The starting design was a 69-residue minibinder lying against a bacterial thiamine diphosphokinase, with its first strand paired to a strand of the enzyme.

Target sequence: MTEEERQVIQKRAQYFVQTRPEKDDTDLELALLTIFEQNPQAQITIFGALGGRIDHMLANVFLPSNPKLAPYMRQIEIEDGQNLIAYCPEGTSQLEPRSDYDYLAFMPVRDSQLTILGAKYELTGENFFFKKVYASNEYIDREVSVTCPDGYVVVLHSKDRR

Starting design: MSSSSSSRYIVIPVRGVDAAKAFERAEKLIKKAAKRFAELLKGKSVVFVFEDEDEEGNTFHIVVFKLNE

This is the structural model for those sequences.
């Protein structure tokens, strides 16, 4: 960072941190850990993390697989113009309907007996089957209950391009 | 009664530009893609700027806005 660049940031920002990431953590992971260290109750919305190189995008989608971030996964969302990604930890979670998105999908990170109640297409012990992504679901103005006995679930909200 | 002490942080990784341009791109992104947060940026914001290189040697910044709520 040049001296000119540093001075511009100092005029425009309330707070500036310059740091190096740890060997095992990406820059984004380190930034999130820094925020949670200062405020364990922080609510995080990430923009600009979906798109470009697919390997970067996938690393961002699976942020809760970092054991240091896993405890905070309910507090992390990733968003762009068409998509909102949220996370349900192992166990049972409740999701409030999002009317700003058309489609709902679930991606359990491990092969697990996933239960989905309250969505348009329910998944129960009666109709269960294994899939990596349970796509093309929808809210029907009801709370959705997601139960996963092993591992967390990536919850994908999406809408068509306008 | 609201007892929440939580604050919302908007986190934006920006590649391949200097820190001043990274900040400008992050603000434009919020105004375009996250209009619901744009009015909240009028107040004080805490900004973290993390600087390093990506795997290709390009400058990488993470711009963080703290929304006071």
């Amino acid at each position: 960072m040049t001296e000119e660049e540093r001075q511009v940031i100092q005029k425009r920002a309330q707070y500036f941190v310059q740091t190096r990431p740890e060997k095992d953590d990406t820059d984004l992971e380190l930034a999130l850990l820094t925020i949670f260290e200062q405020n364990p109750q922080a609510q995080i919305t990430i923009f600009g993390a979906l798109g470009g190189r697919i390997d970067h995008m996938l690393a961002n989608v699976f942020l809760p697989s970092n054991p240091k971030l896993a405890p905070y996964m309910r507090q992390i969302e990733i968003e762009d113009g068409q998509n909102l990604i949220a996370y349900c930890p192992e166990g049972t979670s409740q999701l409030e309907p999002r009317s700003d998105y058309d489609y709902l999908a679930f991606m359990p990170v491990r092969d697990s007996q996933l239960t989905i109640l309250g969505a348009k297409y329910e998944l129960t012990g009666e109709n269960f089957f294994f899939k990596k992504v349970y796509a093309s679901n929808e809210y029907i103005d009801r709370e959705v209950s997601v139960t996963c006995p092993d591992g967390y679930v990536v919850v994908l909200h999406s809408k068509d391009r306008r | 009664m609201s007892s929440s002490s939580s604050s919302r942080y908007i986190v934006i990784p920006v590649r391949g530009v200097d820190a001043a341009k990274a900040f400008e791109r992050a603000e434009k992104l919020i105004k375009k893609a996250a209009k619901r947060f744009a009015e909240l940026l009028k107040g004080k914001s805490v900004v973290f700027v993390f600087e390093d290189e990506d795997e290709e040697g390009n400058t990488f910044h993470i711009v963080v806005f703290k929304l006071n709520e």

Binder Ser7, Tyr9 and Val11 formed backbone hydrogen bonds with target Gln43, Thr45 and Phe47, and several nonpolar side chains gathered around that phenylalanine. The binder's second and third strands covered the target helix running from Asp27 to Ile35.

All structures and binding outcomes here were computed, not measured. Each trial made replacements in the template, the best design so far. Residues belong to the binder unless marked as the target's.

## Trial 1: S7N, F48G

With S7N and F48G, predicted affinity fell. In its loop, Asn7 kept the backbone bond and added a hydrogen bond to target Asn39. On the second strand, glycine gave up the packing of Phe48 against target Tyr15 and Ile35, a possible cost in this template. The starting design was retained.

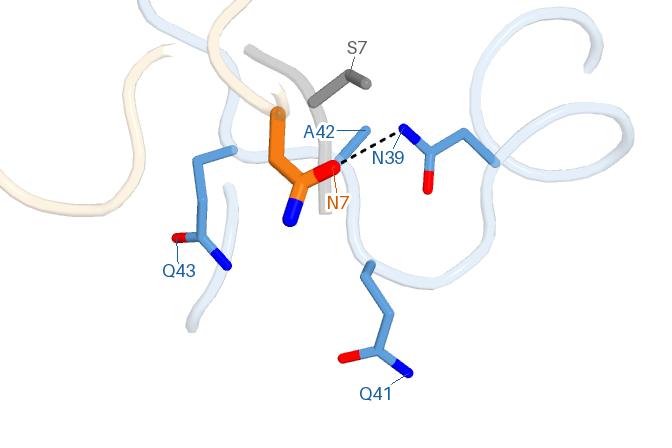
S7N beside target Asn39, Gln41 and Gln43, with the old side chain gray, the new one orange and target residues blue. Dashes in these pictures mark polar contacts in a single prediction; the text follows the consensus of the predictions, so the two can differ.

## Trial 2: P13V, R15H, I62Y

P13V, R15H and I62Y seemed to hurt predicted binding badly. On the first strand, Val13 gained a backbone bond to target Phe47, while His15 lost arginine's contact with target His56. On the third, Tyr62 no longer met target Ala31. The binder shifted, perhaps to accommodate the larger ring, and Tyr9 and Val11 lost some packing.

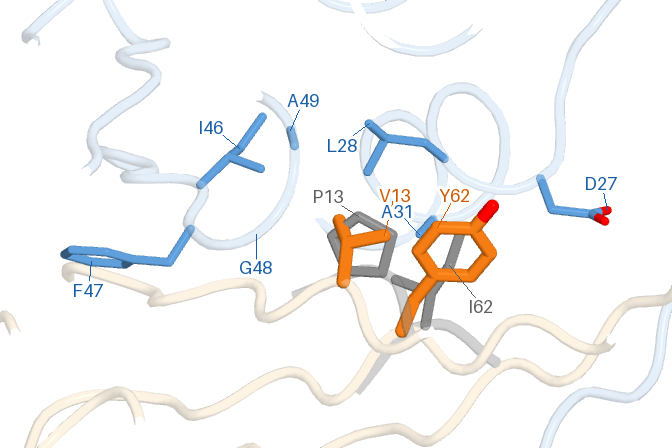
P13V and I62Y with target Asp27, Leu28, Ala31 and Phe47.

## Trial 3: P13I, A33D, F50I

P13I, A33D and F50I strengthened predicted binding. Unlike proline, isoleucine has a backbone NH to donate, and Ile13 bonded to target Phe47 while packing against target Leu28, Gly48 and Ala49. Asp33, in the first helix, reached target Gly81. On the second strand, Ile50 kept target Ala31 and exchanged target Thr34 for Val17, Asp27 and Leu30. All three entered the template, their separate contributions unknown.

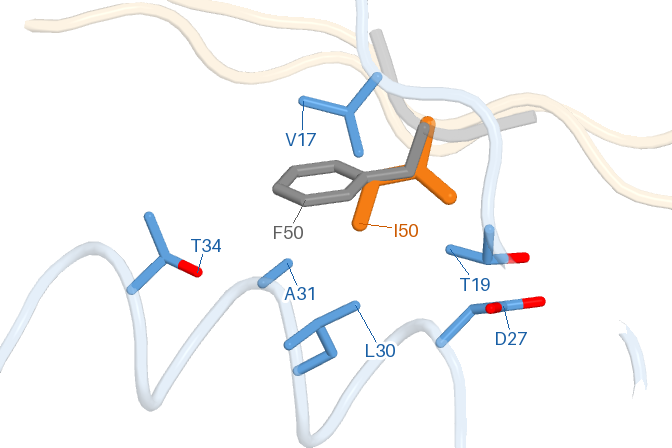
F50I among target Val17, Asp27, Leu30, Ala31 and Thr34.

## Trial 4: F48M, E56K

For F48M with E56K, modelled affinity stayed level, so neither was kept. Met48 preserved the ring's contacts except target Ile35, suggesting that a flexible nonpolar chain could substitute. Loop residue Glu56 had only grazed target Arg53 in this template, so lysine had little to disrupt.

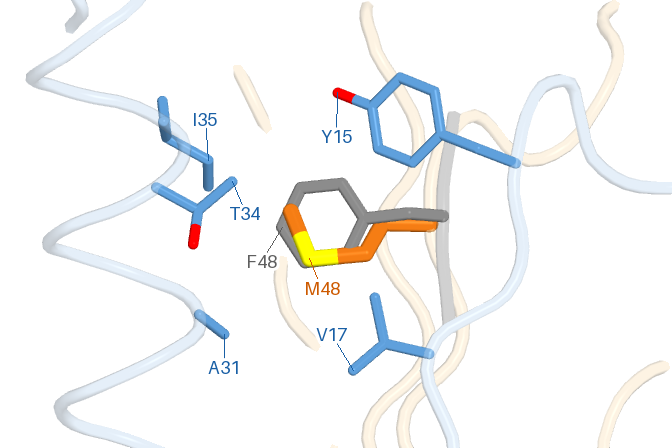
F48M against target Tyr15, Ala31, Thr34 and Ile35.

## Trial 5: Y9R, L29G

Y9R and L29G appeared very damaging to predicted binding. The variant could not be placed reliably, leaving only the old contacts to interpret. Tyr9 had rested against target Ile35 and Ala42, and Leu29 against target Phe47. A charge in the first patch or a helix-loosening glycine in the second could each have been responsible.

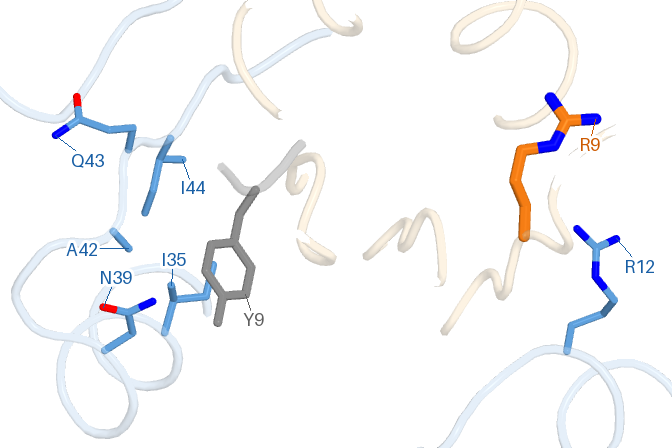
Y9R laid onto the template's pose, near target Ile35, Asn39 and Ala42.

## Trial 6: A19W, R36N

A19W and R36N weakened computed binding. In the first helix, Trp19 kept alanine's contact with target Ile9 and added target Met1. In the second, neutral Asn36 could not maintain arginine's salt bridge to target Glu79. That loss, or the separation of Ile30 from target Phe47, may have outweighed the gain.

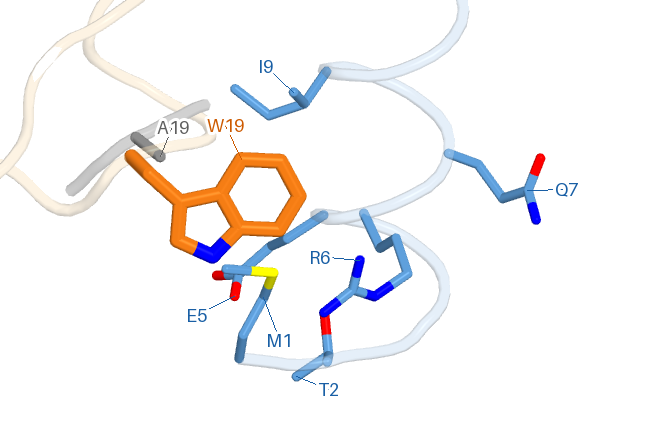
A19W near target Met1, Glu5 and Ile9.

## Trial 7: E27R, R36D, V49I

Predicted affinity dropped with E27R, R36D and V49I. The two helical charge reversals removed salt bridges to target Arg12 and Glu79, respectively. On the second strand, Ile49 touched target Ile9, giving up valine's packing with target Phe16 and backbone bond to target Val17. No single loss could be blamed.

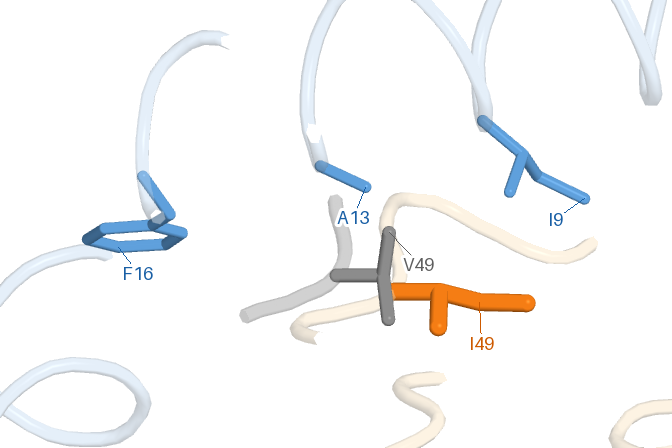
V49I with target Ile9, Ala13 and Phe16.

## Trial 8: R36F, V49A

R36F and V49A seemed to hurt modelled binding severely. Phe36 found no lasting contact in place of the bridge to target Glu79. Ala49 still touched target Phe16 but lost its backbone bond to target Val17, possibly because alanine favors a strand less than valine does.

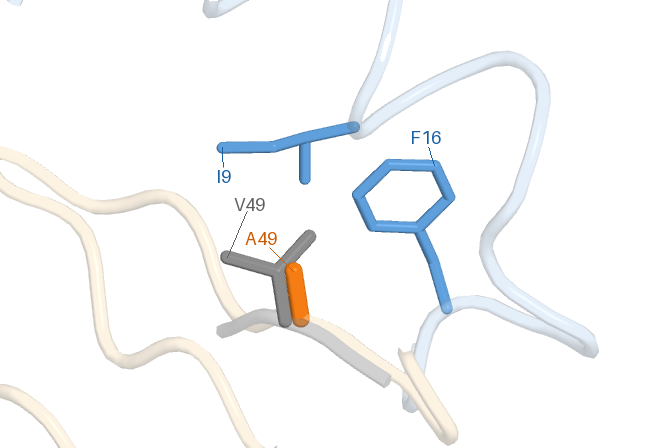
V49A beside target Ile9 and Phe16.

## Trial 9: V11L, A19F

V11L and A19F greatly weakened predicted binding. Both larger side chains added contacts, Leu11 with target Leu32 and Ile35, and Phe19 with target Met1. However, the binder moved, and Ile12, Leu29 and Ile30 all came away from target Phe47. Extra bulk may have displaced more useful packing.

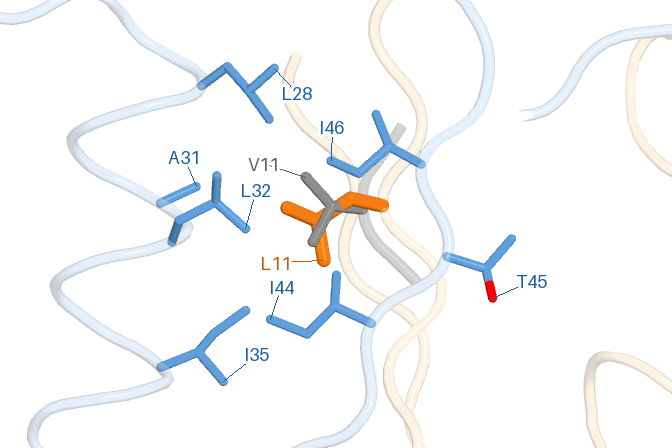
V11L among target Leu32, Ile35, Ile44 and Ile46.

## Trial 10: A20V, I50K

With A20V and I50K, computed affinity fell sharply. Val20, in the first helix, sat more firmly against target Glu5 and Val8. Lys50 formed a salt bridge with target Asp27 but abandoned target Val17, Leu30 and Ala31. An ion pair was probably poor compensation for uncovering this nonpolar patch.

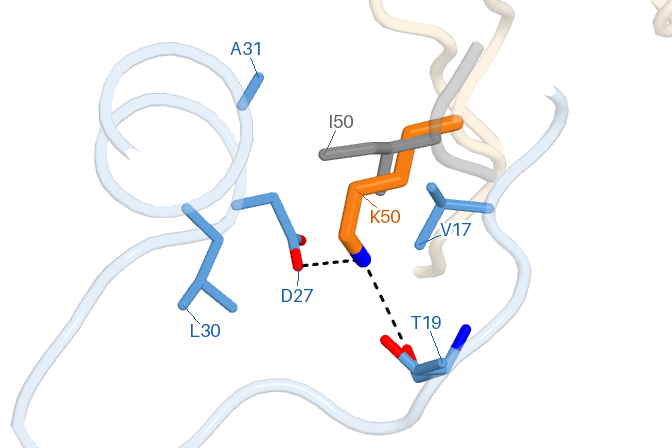
I50K with target Val17, Asp27, Leu30 and Ala31.

## Trial 11: V49E, E51K

V49E and E51K looked harmful to predicted binding. Val49 and Glu51 had both packed against target Phe16 and made backbone bonds to target Val17, and Glu51 had also bonded to target Gln18. Their replacements only brushed this loop, suggesting that the altered charges disturbed its pairing with the second strand.

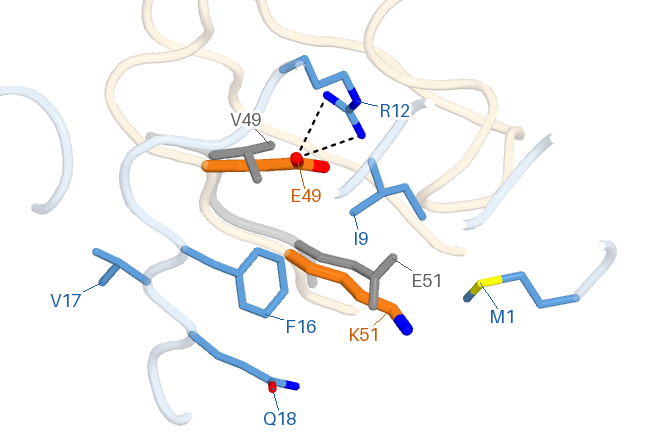
V49E and E51K near target Phe16, Val17 and Gln18.

## Trial 12: V11L, R15K, D52E

V11L, R15K and D52E weakened modelled binding. Leu11 again reached target Leu32 and Ile35. Lys15 lost arginine's hydrogen bond to the backbone of target Gly48. On the second strand, Glu52 lost polar links to target Thr19 and Lys23 while staying near the like charge of target Asp27. Conserving charge had not conserved the interactions.

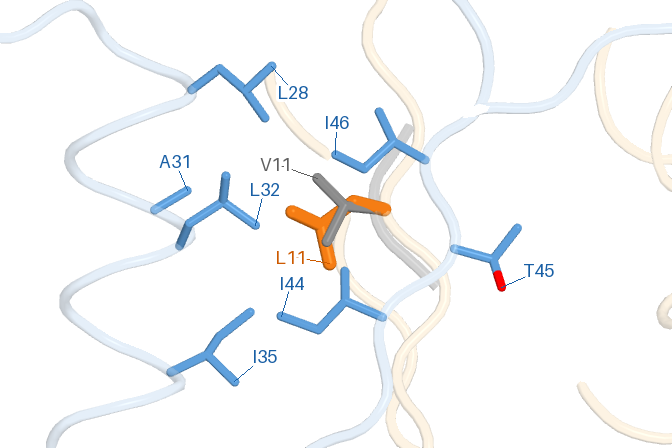
V11L facing target Leu32, Ile35, Ile44 and Ile46.

## Trial 13: E27K, F48G

Predicted affinity held level for E27K with F48G, and the template stood. Lys27 lost the bridge to target Arg12, and Gly48 shed the ring's packing, while Ile50 picked up target Phe16. The contacts did not explain this tolerance, but it cautioned against blaming F48G alone for trial 1.

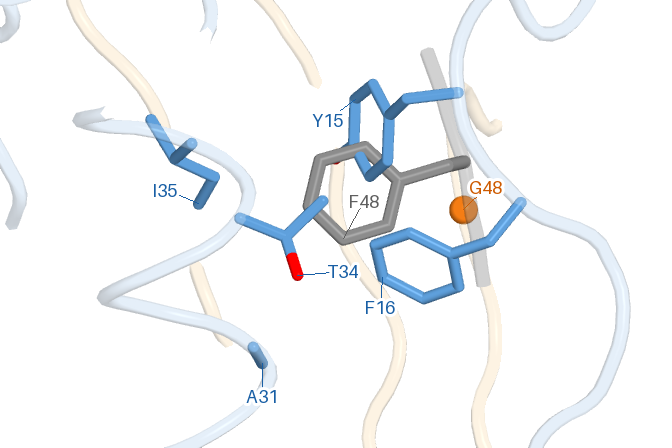
F48G with target Tyr15, Phe16, Thr34 and Ile35.

## Trial 14: I30V, A34S

I30V and A34S seemed to help predicted binding, and both joined the template. Val30 in the first helix and Ser34 in the following loop each stayed against target Phe47. Serine also formed a hydrogen bond to target Glu79, a plausible benefit of a small polar group at the patch's rim, though it was not tested alone.

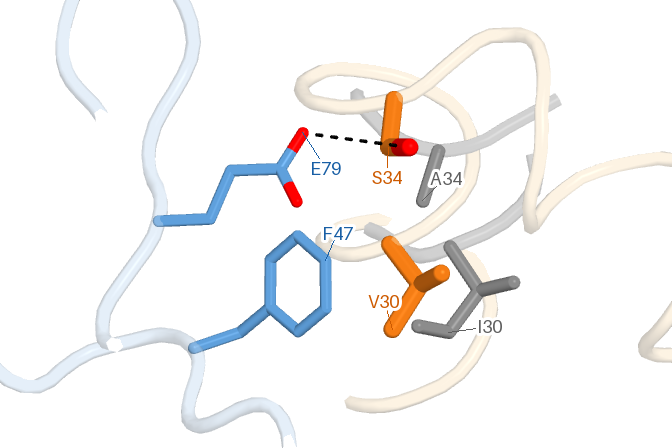
A34S and I30V beside target Phe47 and Glu79.

## Trial 15: S7N, I10V

S7N and I10V left computed binding essentially unchanged and were not adopted. Ser7 already bonded to target Asn39, so asparagine added only a contact with target Gln41. On the first strand, the smaller Val10 still reached target Phe47.

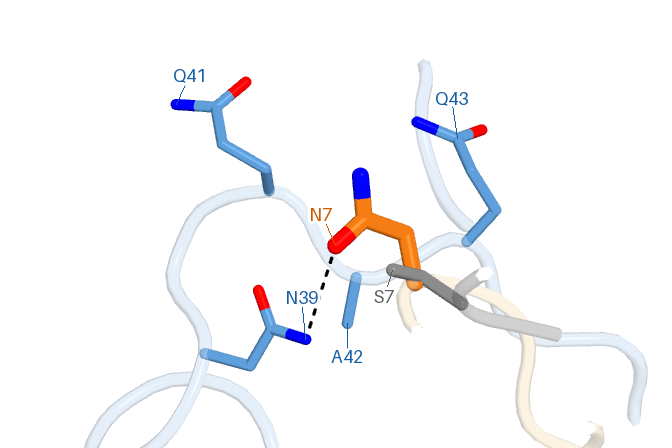
S7N near target Asn39, Gln41 and Gln43.

## Trial 16: L29V, V49Q, I50F

For L29V, V49Q and I50F, predicted affinity declined. The shorter Val29 scarcely reached target Phe47. Gln49 lost what valine had in this template: backbone bonds to target Gln14 and Phe16, and packing with target Tyr15. Phe50 kept target Ala31 but not Gln18 or Asp27, so any of the three might have contributed.

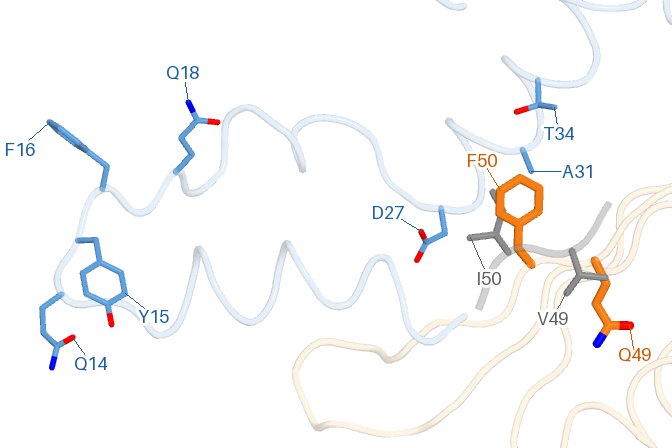
I50F and V49Q with target Tyr15, Phe16, Asp27 and Ala31.

## Trial 17: S7N, I12V, D52N

S7N, I12V and D52N seemed not to matter for predicted binding. Asn7 again touched target Gln41, and Val12 stayed on target Phe47. Asn52 replaced a like-charge encounter with a hydrogen bond to target Asp27, yet this attractive chemistry brought no net gain, and the template was retained.

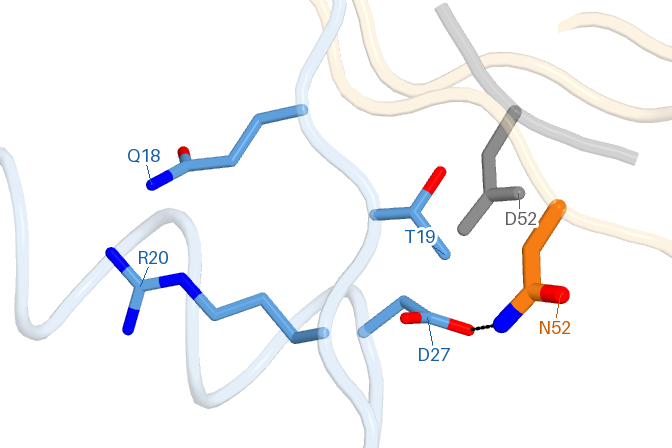
D52N near target Gln18, Arg20 and Asp27.

## Trial 18: F23P, V49M

F23P and V49M strengthened modelled binding and were carried forward. Position 23, in the first helix, had no stable target contact before or after. Met49 kept target Tyr15 but lost valine's backbone bonds. Elsewhere, Leu29 gained target Gly48 and Glu56 bridged to target Arg53, while Ser34 lost its hydrogen bond. These mixed changes offered no clear explanation, especially as proline usually disrupts helices.

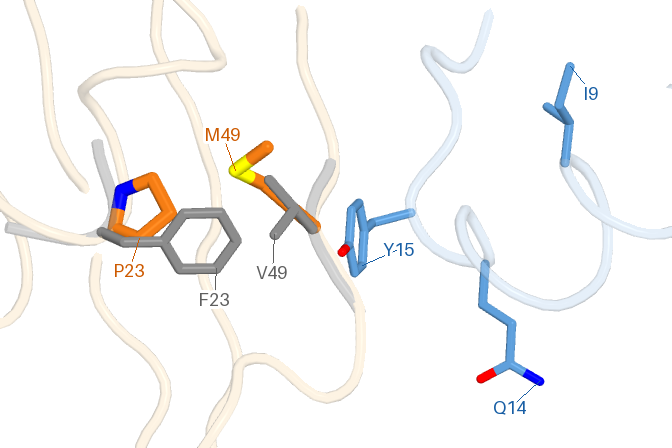
V49M and F23P with target Ile9, Gln14 and Tyr15.

## Trial 19: S7N, I10V

With S7N and I10V on the updated template, predicted affinity stayed level. As before, Asn7 added target Gln41 and Val10 preserved the contact with target Phe47. The bridge from Glu56 to target Arg53 disappeared without evident cost. Neither replacement was kept.

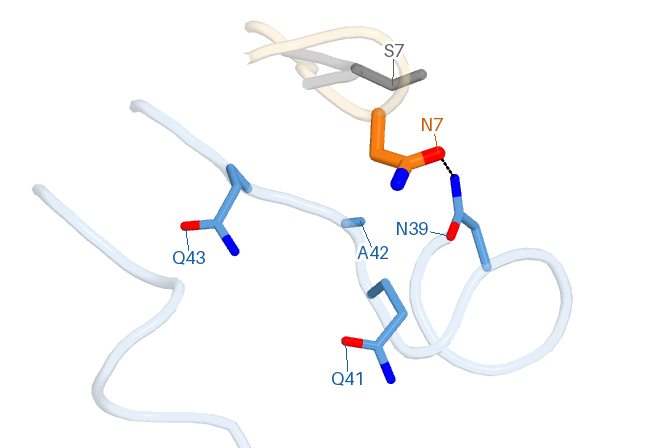
S7N alongside target Asn39, Gln41 and Gln43.

## The resulting design

The best design came from trial 18 and carried P13I, F23P, I30V, A33D, A34S, V49M and F50I. Its predicted binding was far better than that of the start, and its interface was modelled with confidence.

Final design: MSSSSSSRYIVIIVRGVDAAKAPERAEKLVKKDSKRFAELLKGKSVVFMIEDEDEEGNTFHIVVFKLNE

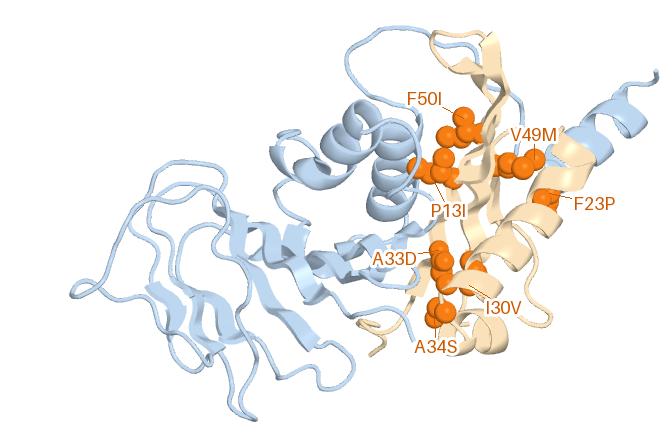
The final complex, with the target pale blue, the binder pale orange and side chains that differ from the start as orange spheres.

The predictions favored a first strand paired with target Gln43, Thr45 and Phe47 through the backbones of Ser7, Tyr9, Val11 and Ile13. Around target Phe47 they favored nonpolar side chains at positions 10, 12, 29, 30 and 37, bordered by Asp33 and Ser34. Valine sufficed at 10, 12 and 30, whereas both variants that shortened Leu29 fared worse.

Over the target helix, the preferred residues were isoleucines at 50 and 62, while position 48 became tolerant in a later template. Valine or methionine suited position 49, beside the target loop containing Tyr15.

The changes to avoid, all judged in combination with others, were charges at 9, 49 or 50, extra bulk at 11, 19 or 62, and removal of Arg15 or Arg36, although neither arginine held a target contact in the final model. Overall, the predictions favored preserving the strand pairing and its surrounding packing over adding contacts at their expense.